# Side-chain replacements in a minibinder against a YprB ribonuclease H-like protein

The target was a YprB ribonuclease H-like domain-containing protein from Bacteroidota, possibly a single domain of it, with the sequence: MKLENILFLDIETVPQHPSFFELTPEEKQLFADKTTYQRKETTAEEFYERAGIWAEFGQIVCISVGYFVSVKTQPRAFRLTTFVGEEKNLLTEFSALINRHFSKSYHRLCAHNGKEFDFPYIARRMVIHGLELPGPLQVAGKKPWEVSHLDTMELCI

The starting design was a minibinder of 91 residues: MAKKQTVEIILPPQKEENKNKPVIYEGINDVPLGDNYVQIVAHVLQVIGETPVLQLKSKLKKGKPEKEESVRQLSEEEMKAFLEKYKKENQ

This is the structural model for those sequences.
């Protein structure tokens, strides 16, 4: 597997609202019901700072990507590109990068725990915004072992 | 539209005295986001023939950006501590 064929990524997420207080009564109940298991004895209000963990209650504020350039020449470089701004806009720019440069069958996405968190989170936020999923993110209904993408643990010994 | 910022971590040619030793470079960049910022940290392992990224993290931080764009090589002590922590967290 060639290093230039790997797109490394990480996302940062936050709750959709600045605080639990700003939710409607219906939204407050939905969040409380959805998170009962994870929050146990913590109240929904106290737990809301963690709402960014769920794509339904959170939003992406940043996508950072990294990839190797100049692998045949020296000095070799790792290029780090960061997308920030309104979620729909940053998802559109990220999708364009994938479709242009990382859409082939030999390309791989790589993130820490990305098969469980980053990749499905990004895909769900794209669907919520009505964006077409780039091929590498069409992982819905697949088991983790059916997805060819990488975790950073798999690359480093 | 969305803001896009690009930084390069330049990996210098490996010194002869370090020919068979792994080296970790750390790149840090703070990207403004409203009244806050996102800090992006990359750790890149360099060995002969292999240069996988060990970790790429971004974290929203409150307040003004604190760090200019920086790239540095970890000391041997820092690298050993990093690798020990990394292995424990990923077991």
């Amino acid at each position: 597997m060639k290093l230039e064929n790997i797109l490394f990524l990480d996302i940062e997420t936050v709750p959709q609202h600045p605080s639990f207080f700003e939710l409607t009564p219906e939204e407050k109940q939905l969040f409380a019901d959805k998170t009962t298991y994870q929050r146990k004895e913590t109240t929904a209000e106290e737990f809301y700072e963690r709402a960014g963990i769920w794509a339904e209650f959170g939003q992406i504020v940043c996508i950072s990507v990294g990839y190797f350039v100049s692998v045949k020449t020296q000095p070799r470089a790792f290029r780090l590109t960061t997308f920030v701004g309104e979620e729909k806009n940053l998802l559109t720019e990220f999708s364009a990068l994938i479709n242009r440069h990382f859409s082939k069958s030999y390309h791989r996405l790589c993130a820490h725990n990305g098969k469980e968190f980053d990749f499905p989170y990004i895909a769900r936020r794209m669907v919520i915004h009505g964006l077409e999923l780039p091929g590498p993110l069409q992982v819905a209904g697949k088991k983790p072992w059916e997805v060819s993408h990488l975790d950073t643990m798999e690359l480093c010994i | 539209m969305a803001k896009k910022q690009t930084v390069e971590i330049i990996l210098p040619p490996q010194k002869e005295e370090n020919k068979n030793k792994p080296v970790i470079y750390e790149g840090i960049n703070d990207v403004p986001l409203g009244d806050n910022y996102v800090q992006i940290v990359a750790h890149v392992l360099q060995v002969i023939g292999e240069t996988p990224v060990l970790q790429l993290k971004s974290k929203l931080k409150k307040g003004k950006p604190e760090k200019e764009e920086s790239v540095r090589q970890l000391s041997e002590e820092e690298m050993k501590a990093f690798l020990e922590k990394y292995k424990k967290e990923n077991q």

The site lay mostly on the target's β-strands. The binder's first strand and the following loop paired, backbone to backbone, with the target strand running from R76 to V84. Nonpolar side chains from the binder's other strands covered a target surface that mixed aromatic residues (F8, F68, F78) with small polar ones (S64, T82). The binder's fourth strand also ran past target D10 and E12, and its helix reached target H112 and T152.

All structures described here were computed, and the outcomes reflect predictions about the interface rather than measured affinities. Each variant was made from the best design so far, called the baseline, and compared with it.

## T51I

Given T51I, the binder was predicted to bind the target about as well as before. Binder T51 sat in a loop against target F68. Isoleucine, which is also β-branched but has no hydroxyl, kept that contact and reached target R76 as well. The extra nonpolar surface apparently counted for little in this loop, and the replacement was not kept.

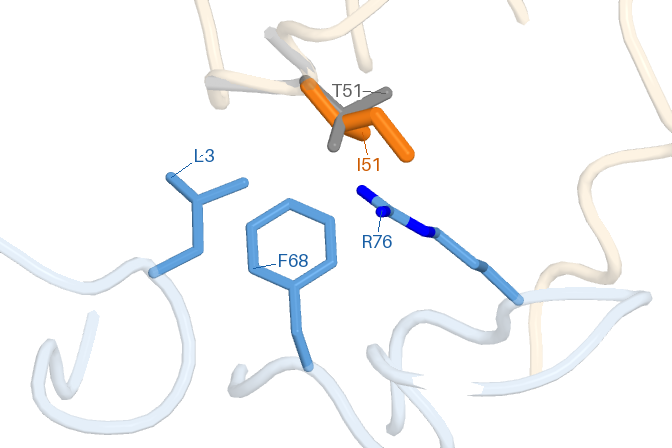
T51I beside target L3, F68 and R76, with the old side chain in gray, the new one in orange and target residues in blue. Here and below, any dashes link polar atoms that lie close in one sampled model; the text follows the consensus of the predictions, so the two can differ.

## I40T

In simulations of the complex, the I40T variant was predicted to bind far less favorably than the baseline. Binder I40, on the third strand, had rested against target S64 and T82. With threonine there, the binder could not be placed on the target with confidence, so there were no new contacts to interpret. In this sequence background, the smaller and more polar side chain may have given up packing needed to seat the strand. The starting design remained the baseline.

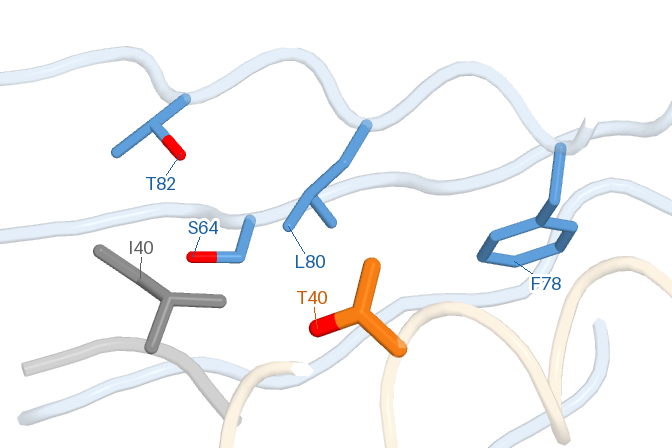
I40T laid onto the earlier design's pose, with target S64, F78, L80 and T82.

## L60K

Relative to the baseline, L60K sharply lowered the predicted affinity. Binder L60, on the fourth strand, had lain against target E12 and formed a backbone hydrogen bond to it. A lysine near a glutamate might in principle form a salt bridge, but no reliable binding arrangement emerged. One reading is that the compact, nonpolar leucine helped hold the strand in a way that a flexible, charged chain could not. Leucine was retained.

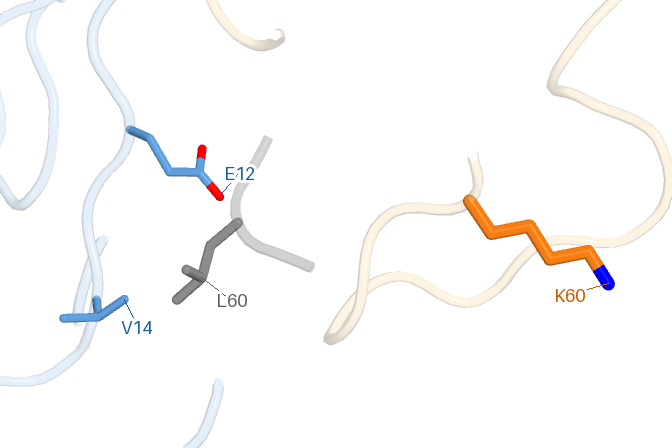
L60K superimposed on the earlier design's pose, near target E12 and V14.

## A2N+K4R+T51I+P52I

Engineered into the baseline, A2N+K4R+T51I+P52I greatly loosened the modelled binding. Near the binder's N-terminus, A2 had touched target N89 and L90, whereas N2 lay against G85 and E86 and hydrogen-bonded to N89 and the E86 backbone. Binder R4 kept the lysine's contacts with target T81 and F83 and added a salt bridge to E93.

These polar gains came with a different pose. Binder loop position 51 lost its contact with target F68. Its neighbor, which as P52 had only grazed target L3 and F68, now sat as I52 on C62, T82 and V84, a patch previously covered by the binder's second and third strands. Removing the proline may have freed the loop to rearrange, but the loss could not be assigned to any one replacement. The set was discarded.

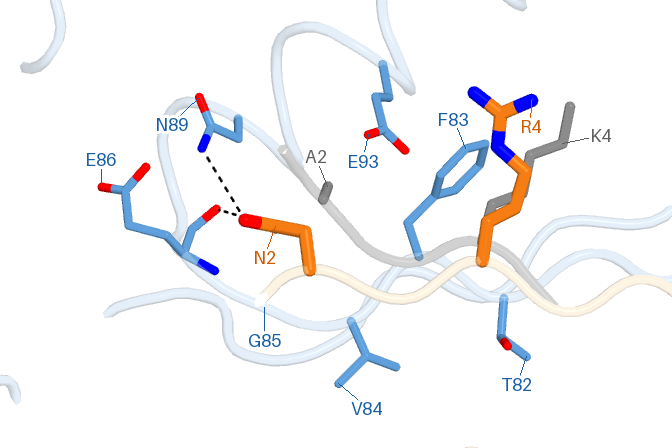
A2N and K4R with target T82, F83, V84, G85, E86, N89 and E93.

## L56R

For binding to the target, L56R was computed to be severely detrimental. Binder L56 projected from the fourth strand onto target F8, L9, S64 and V65, a largely nonpolar patch. The arginine variant had no dependable pose. Burying a guanidinium group is costly unless polar partners replace the water it sheds, and this patch probably suited neither the charge nor the length of arginine. The baseline stayed as it was.

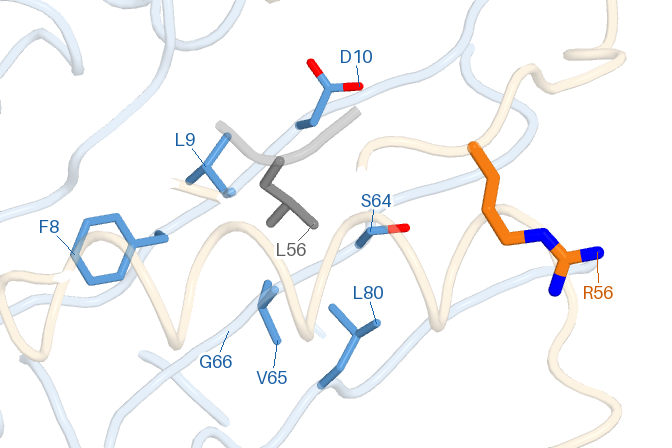
L56R laid onto the earlier design's pose, among target residues including F8, L9, D10, S64 and V65.

## V7I

With V7I, the binder was expected to bind the target better. Binder V7, in the middle of the first strand, had engaged target L80 through backbone hydrogen bonding. Isoleucine preserved this pairing and also packed against L80. The gain plausibly came from extending the side chain by one carbon while keeping the β-branching that favors a strand.

Elsewhere, binder E8 gained contact with target A77, and binder L11 and A42 with target F78. Binder L33 drew away from target V61, and binder V53 from target F8 and F68. This variant became the baseline.

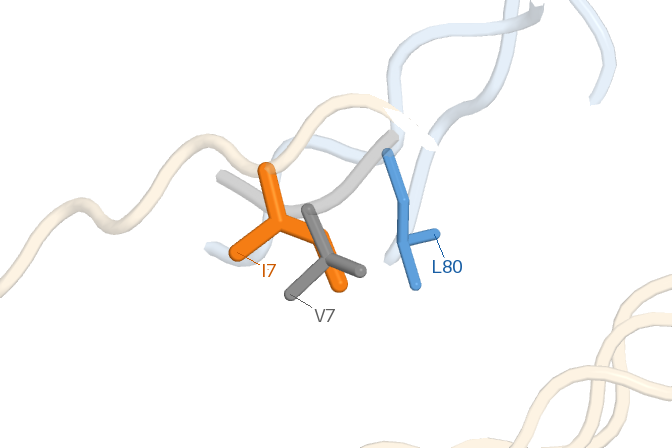
V7I next to target L80.

## Q5K

The Q5K variant was predicted to bind less favorably than the new baseline. On the binder's first strand, glutamine and lysine made the same backbone pairing with target T82, so the local contacts did not explain the decline. Farther away, binder S58 lost a hydrogen bond to target S64, and binder E89 lost contact with target H112, though neither change had a clear link to the added charge. Glutamine was kept.

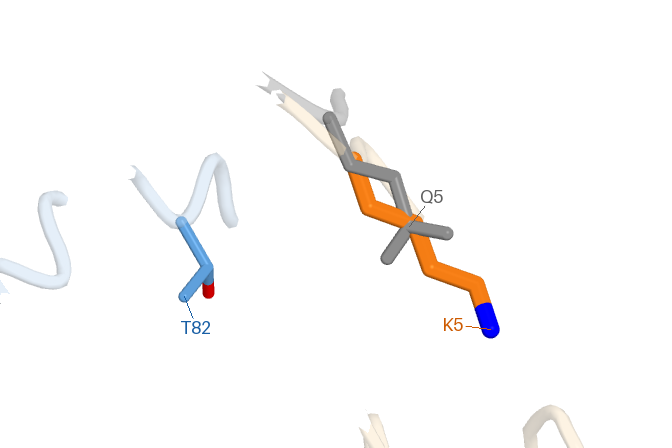
Q5K next to target T82.

## Q55L

Compared with the baseline, Q55L raised the predicted affinity. Binder Q55, on the fourth strand, had only brushed target H112, whereas leucine settled against target T152. Exchanging a little-used amide for a nonpolar contact may have accounted for the gain.

The surrounding interface also adjusted. Binder L33 met target V84, and binder N90 hydrogen-bonded to target H112, while binder P52, Y86 and E89 lost packing against target F68, T152 and H112, respectively. Q55L was carried forward alongside V7I.

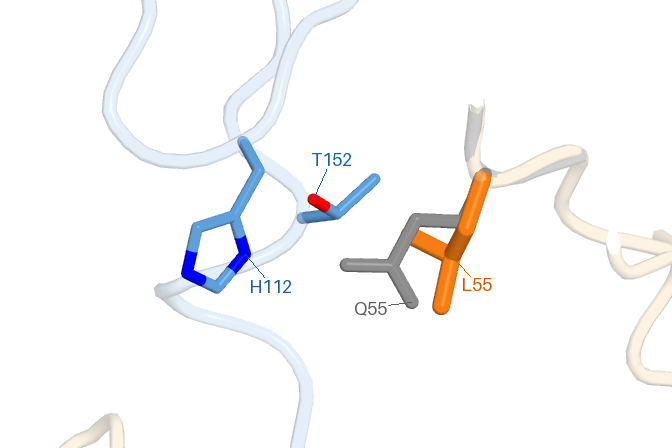
Q55L with target H112 and T152.

## E8D

E8D was essentially neutral for predicted binding. Binder E8, on the first strand, had formed a salt bridge with target R79 and lain against both A77 and R79. Aspartate, shorter by a methylene group, gave up the packing but kept the salt bridge. This suggested that charge mattered more here than side-chain length. The baseline retained glutamate.

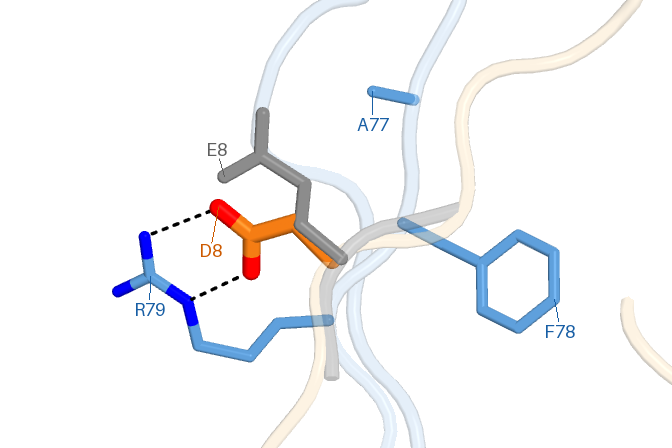
E8D with target A77, F78 and R79.

## I10P+I40T+T51E+Y86F

Given I10P+I40T+T51E+Y86F, the binder was predicted to bind better. On the first strand, binder I10 had rested on target P75, while P10 only skimmed R76 and A77. In the loop, binder E51 touched target L3 as T51 had. On the helix, binder Y86 had contacted target H112 and hydrogen-bonded to the T152 backbone, but F86 made no lasting contact.

Binder I40 had packed against target S64, L80 and T82. T40 still lay against S64 and L80, and now hydrogen-bonded to S64 and T82, both of which carry hydroxyls like its own. Binder N29 also gained a hydrogen bond to target T82. Binder L11 shifted from target F78 to F68 and A77, and binder E8 and V53 lost packing against target R79 and T152, respectively.

I40T alone had been highly unfavorable in the starting design, so its effect appeared to depend on context. The accompanying replacements, or the earlier V7I and Q55L, may have steadied a pose in which threonine could find polar partners. No single replacement could be credited, and all four entered the baseline.

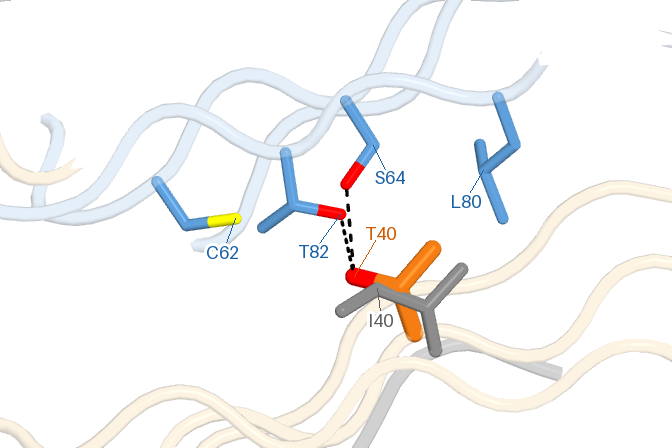
I40T with target C62, S64, L80 and T82.

## E8F

In the modelled complex, the E8F variant was predicted to bind less favorably than the baseline. Binder E8 had touched target A77 and paired its charge with R79. Phenylalanine lay against R79 but could not form the salt bridge, and binder V44 also lost contact with target F78. Together with the tolerance of aspartate, this pointed to a preference for a carboxylate at position 8. The replacement was dropped.

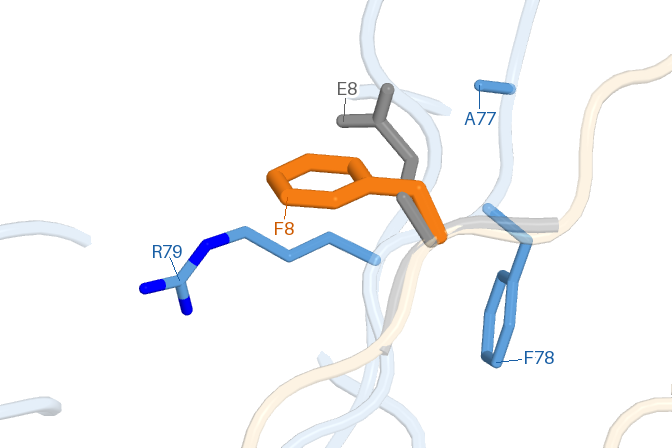
E8F with target A77, F78 and R79.

## A2P

A2P kept the computed affinity near that of the baseline. Binder A2, in the loop before the first strand, had touched target N89, and proline extended the contact along the target helix to L90 and E93. Extra packing so close to the chain's end apparently contributed little, and alanine was retained.

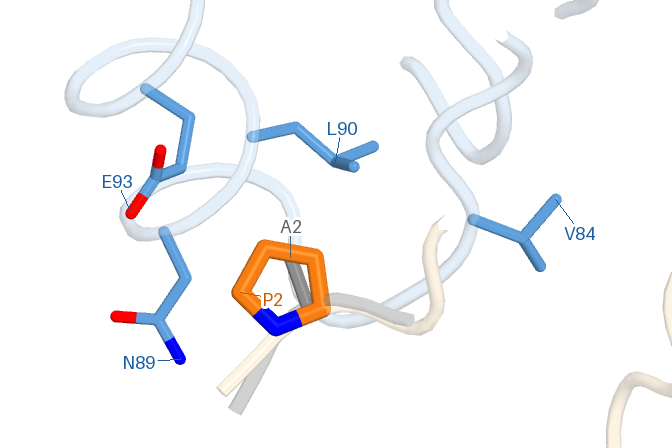
A2P with target V84, N89, L90 and E93.

## K3Y

Introduced into the baseline, K3Y loosened the predicted binding. Binder K3, at the start of the first strand, had paired through its backbone with target V84. Tyrosine did the same, and its ring found no additional partner on the target. The unchanged contacts left the decline unexplained. Lysine stayed in place.

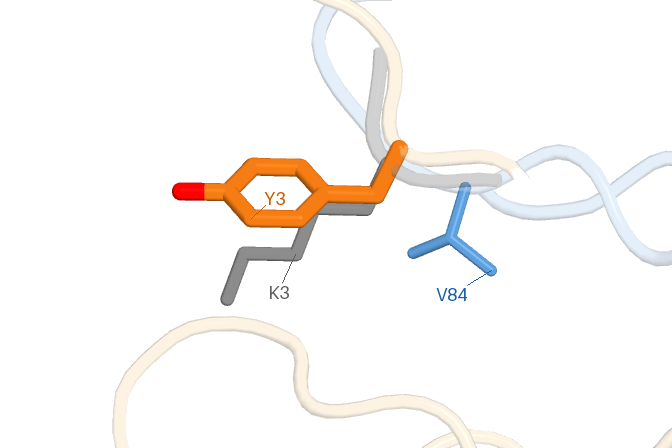
K3Y next to target V84.

## N90Y

N90Y was detrimental to modelled binding. In this baseline, binder N90, near the end of the helix, made only glancing contact with target H112. Tyrosine hydrogen-bonded to H112 and packed against both H112 and M153. Meanwhile, binder E8 lost contact with target A77, and binder V53 with target I157. Accommodating the large ring may have cost more elsewhere than it returned locally. The replacement was not adopted.

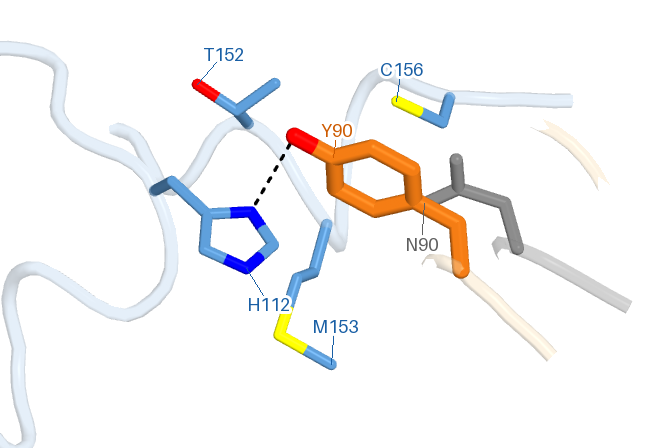
N90Y with target H112, T152, M153 and C156.

## L56G

With L56G, the binder was expected to bind the target worse. Binder L56 had been packed against target F8, L9 and D10, whereas glycine made no persistent contact. Farther along the fourth strand, binder L60 lost its backbone hydrogen bond to target E12. Glycine probably both left a gap and made the strand more flexible. Taken with L56R, the result suggested that this position needed a side chain that was both sizable and nonpolar. Leucine was retained.

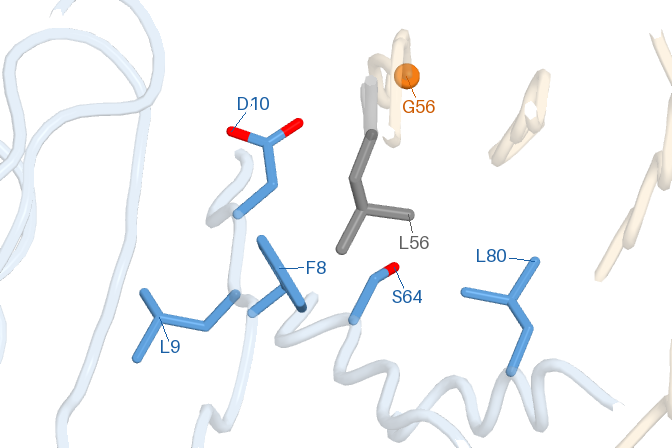
L56G with target F8, L9, D10, S64 and L80.

## The resulting design

The best design carried V7I+I10P+I40T+T51E+Q55L+Y86F. Its interface was modelled with confidence, and it was predicted to bind far better than the starting design.

Its sequence was: MAKKQTIEIPLPPQKEENKNKPVIYEGINDVPLGDNYVQTVAHVLQVIGEEPVLLLKSKLKKGKPEKEESVRQLSEEEMKAFLEKFKKENQ

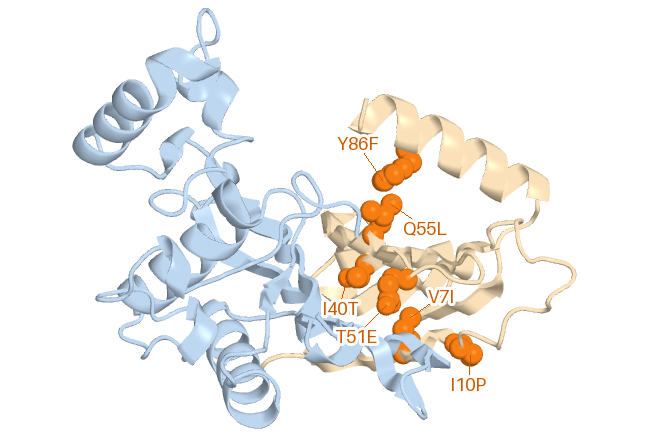
The whole final complex, with the target in pale blue, the binder in pale orange and the side chains that differ from the start as orange spheres.

## What the target wanted from a binder

The predictions favored a binder whose first strand and adjoining loop paired with target R76 to V84, through the backbones of binder positions 3, 5, 7, 9 and 11. Along this stretch they preferred isoleucine to valine at position 7, against target L80, and an acidic residue at position 8, opposite target R79. Binder K3 and Q5 fared better than the replacements tried, even though their visible role was backbone pairing.

On the binder's fourth strand, the models favored leucine at position 56, over target F8 and L9, and at position 60, beside target E12. Leucine was also preferred at position 55, although its contact with target T152 did not persist in the final complex. Binder I9, L11, A42, V44 and L54 provided nonpolar cover for target F68 and F78. Threonine at binder position 40 could hydrogen-bond to target S64 and T82, but was accepted only in the company of other replacements.

The predictions argued against arginine or glycine at binder position 56, lysine at 60, phenylalanine in place of the acid at 8, and tyrosine at 90. Extra packing from loop positions 2 and 51 made little difference, and new polar contacts did not rescue a variant whose pose had changed. Overall, they favored preserving the strand pairing and its salt bridge while making modest additions to the nonpolar fit.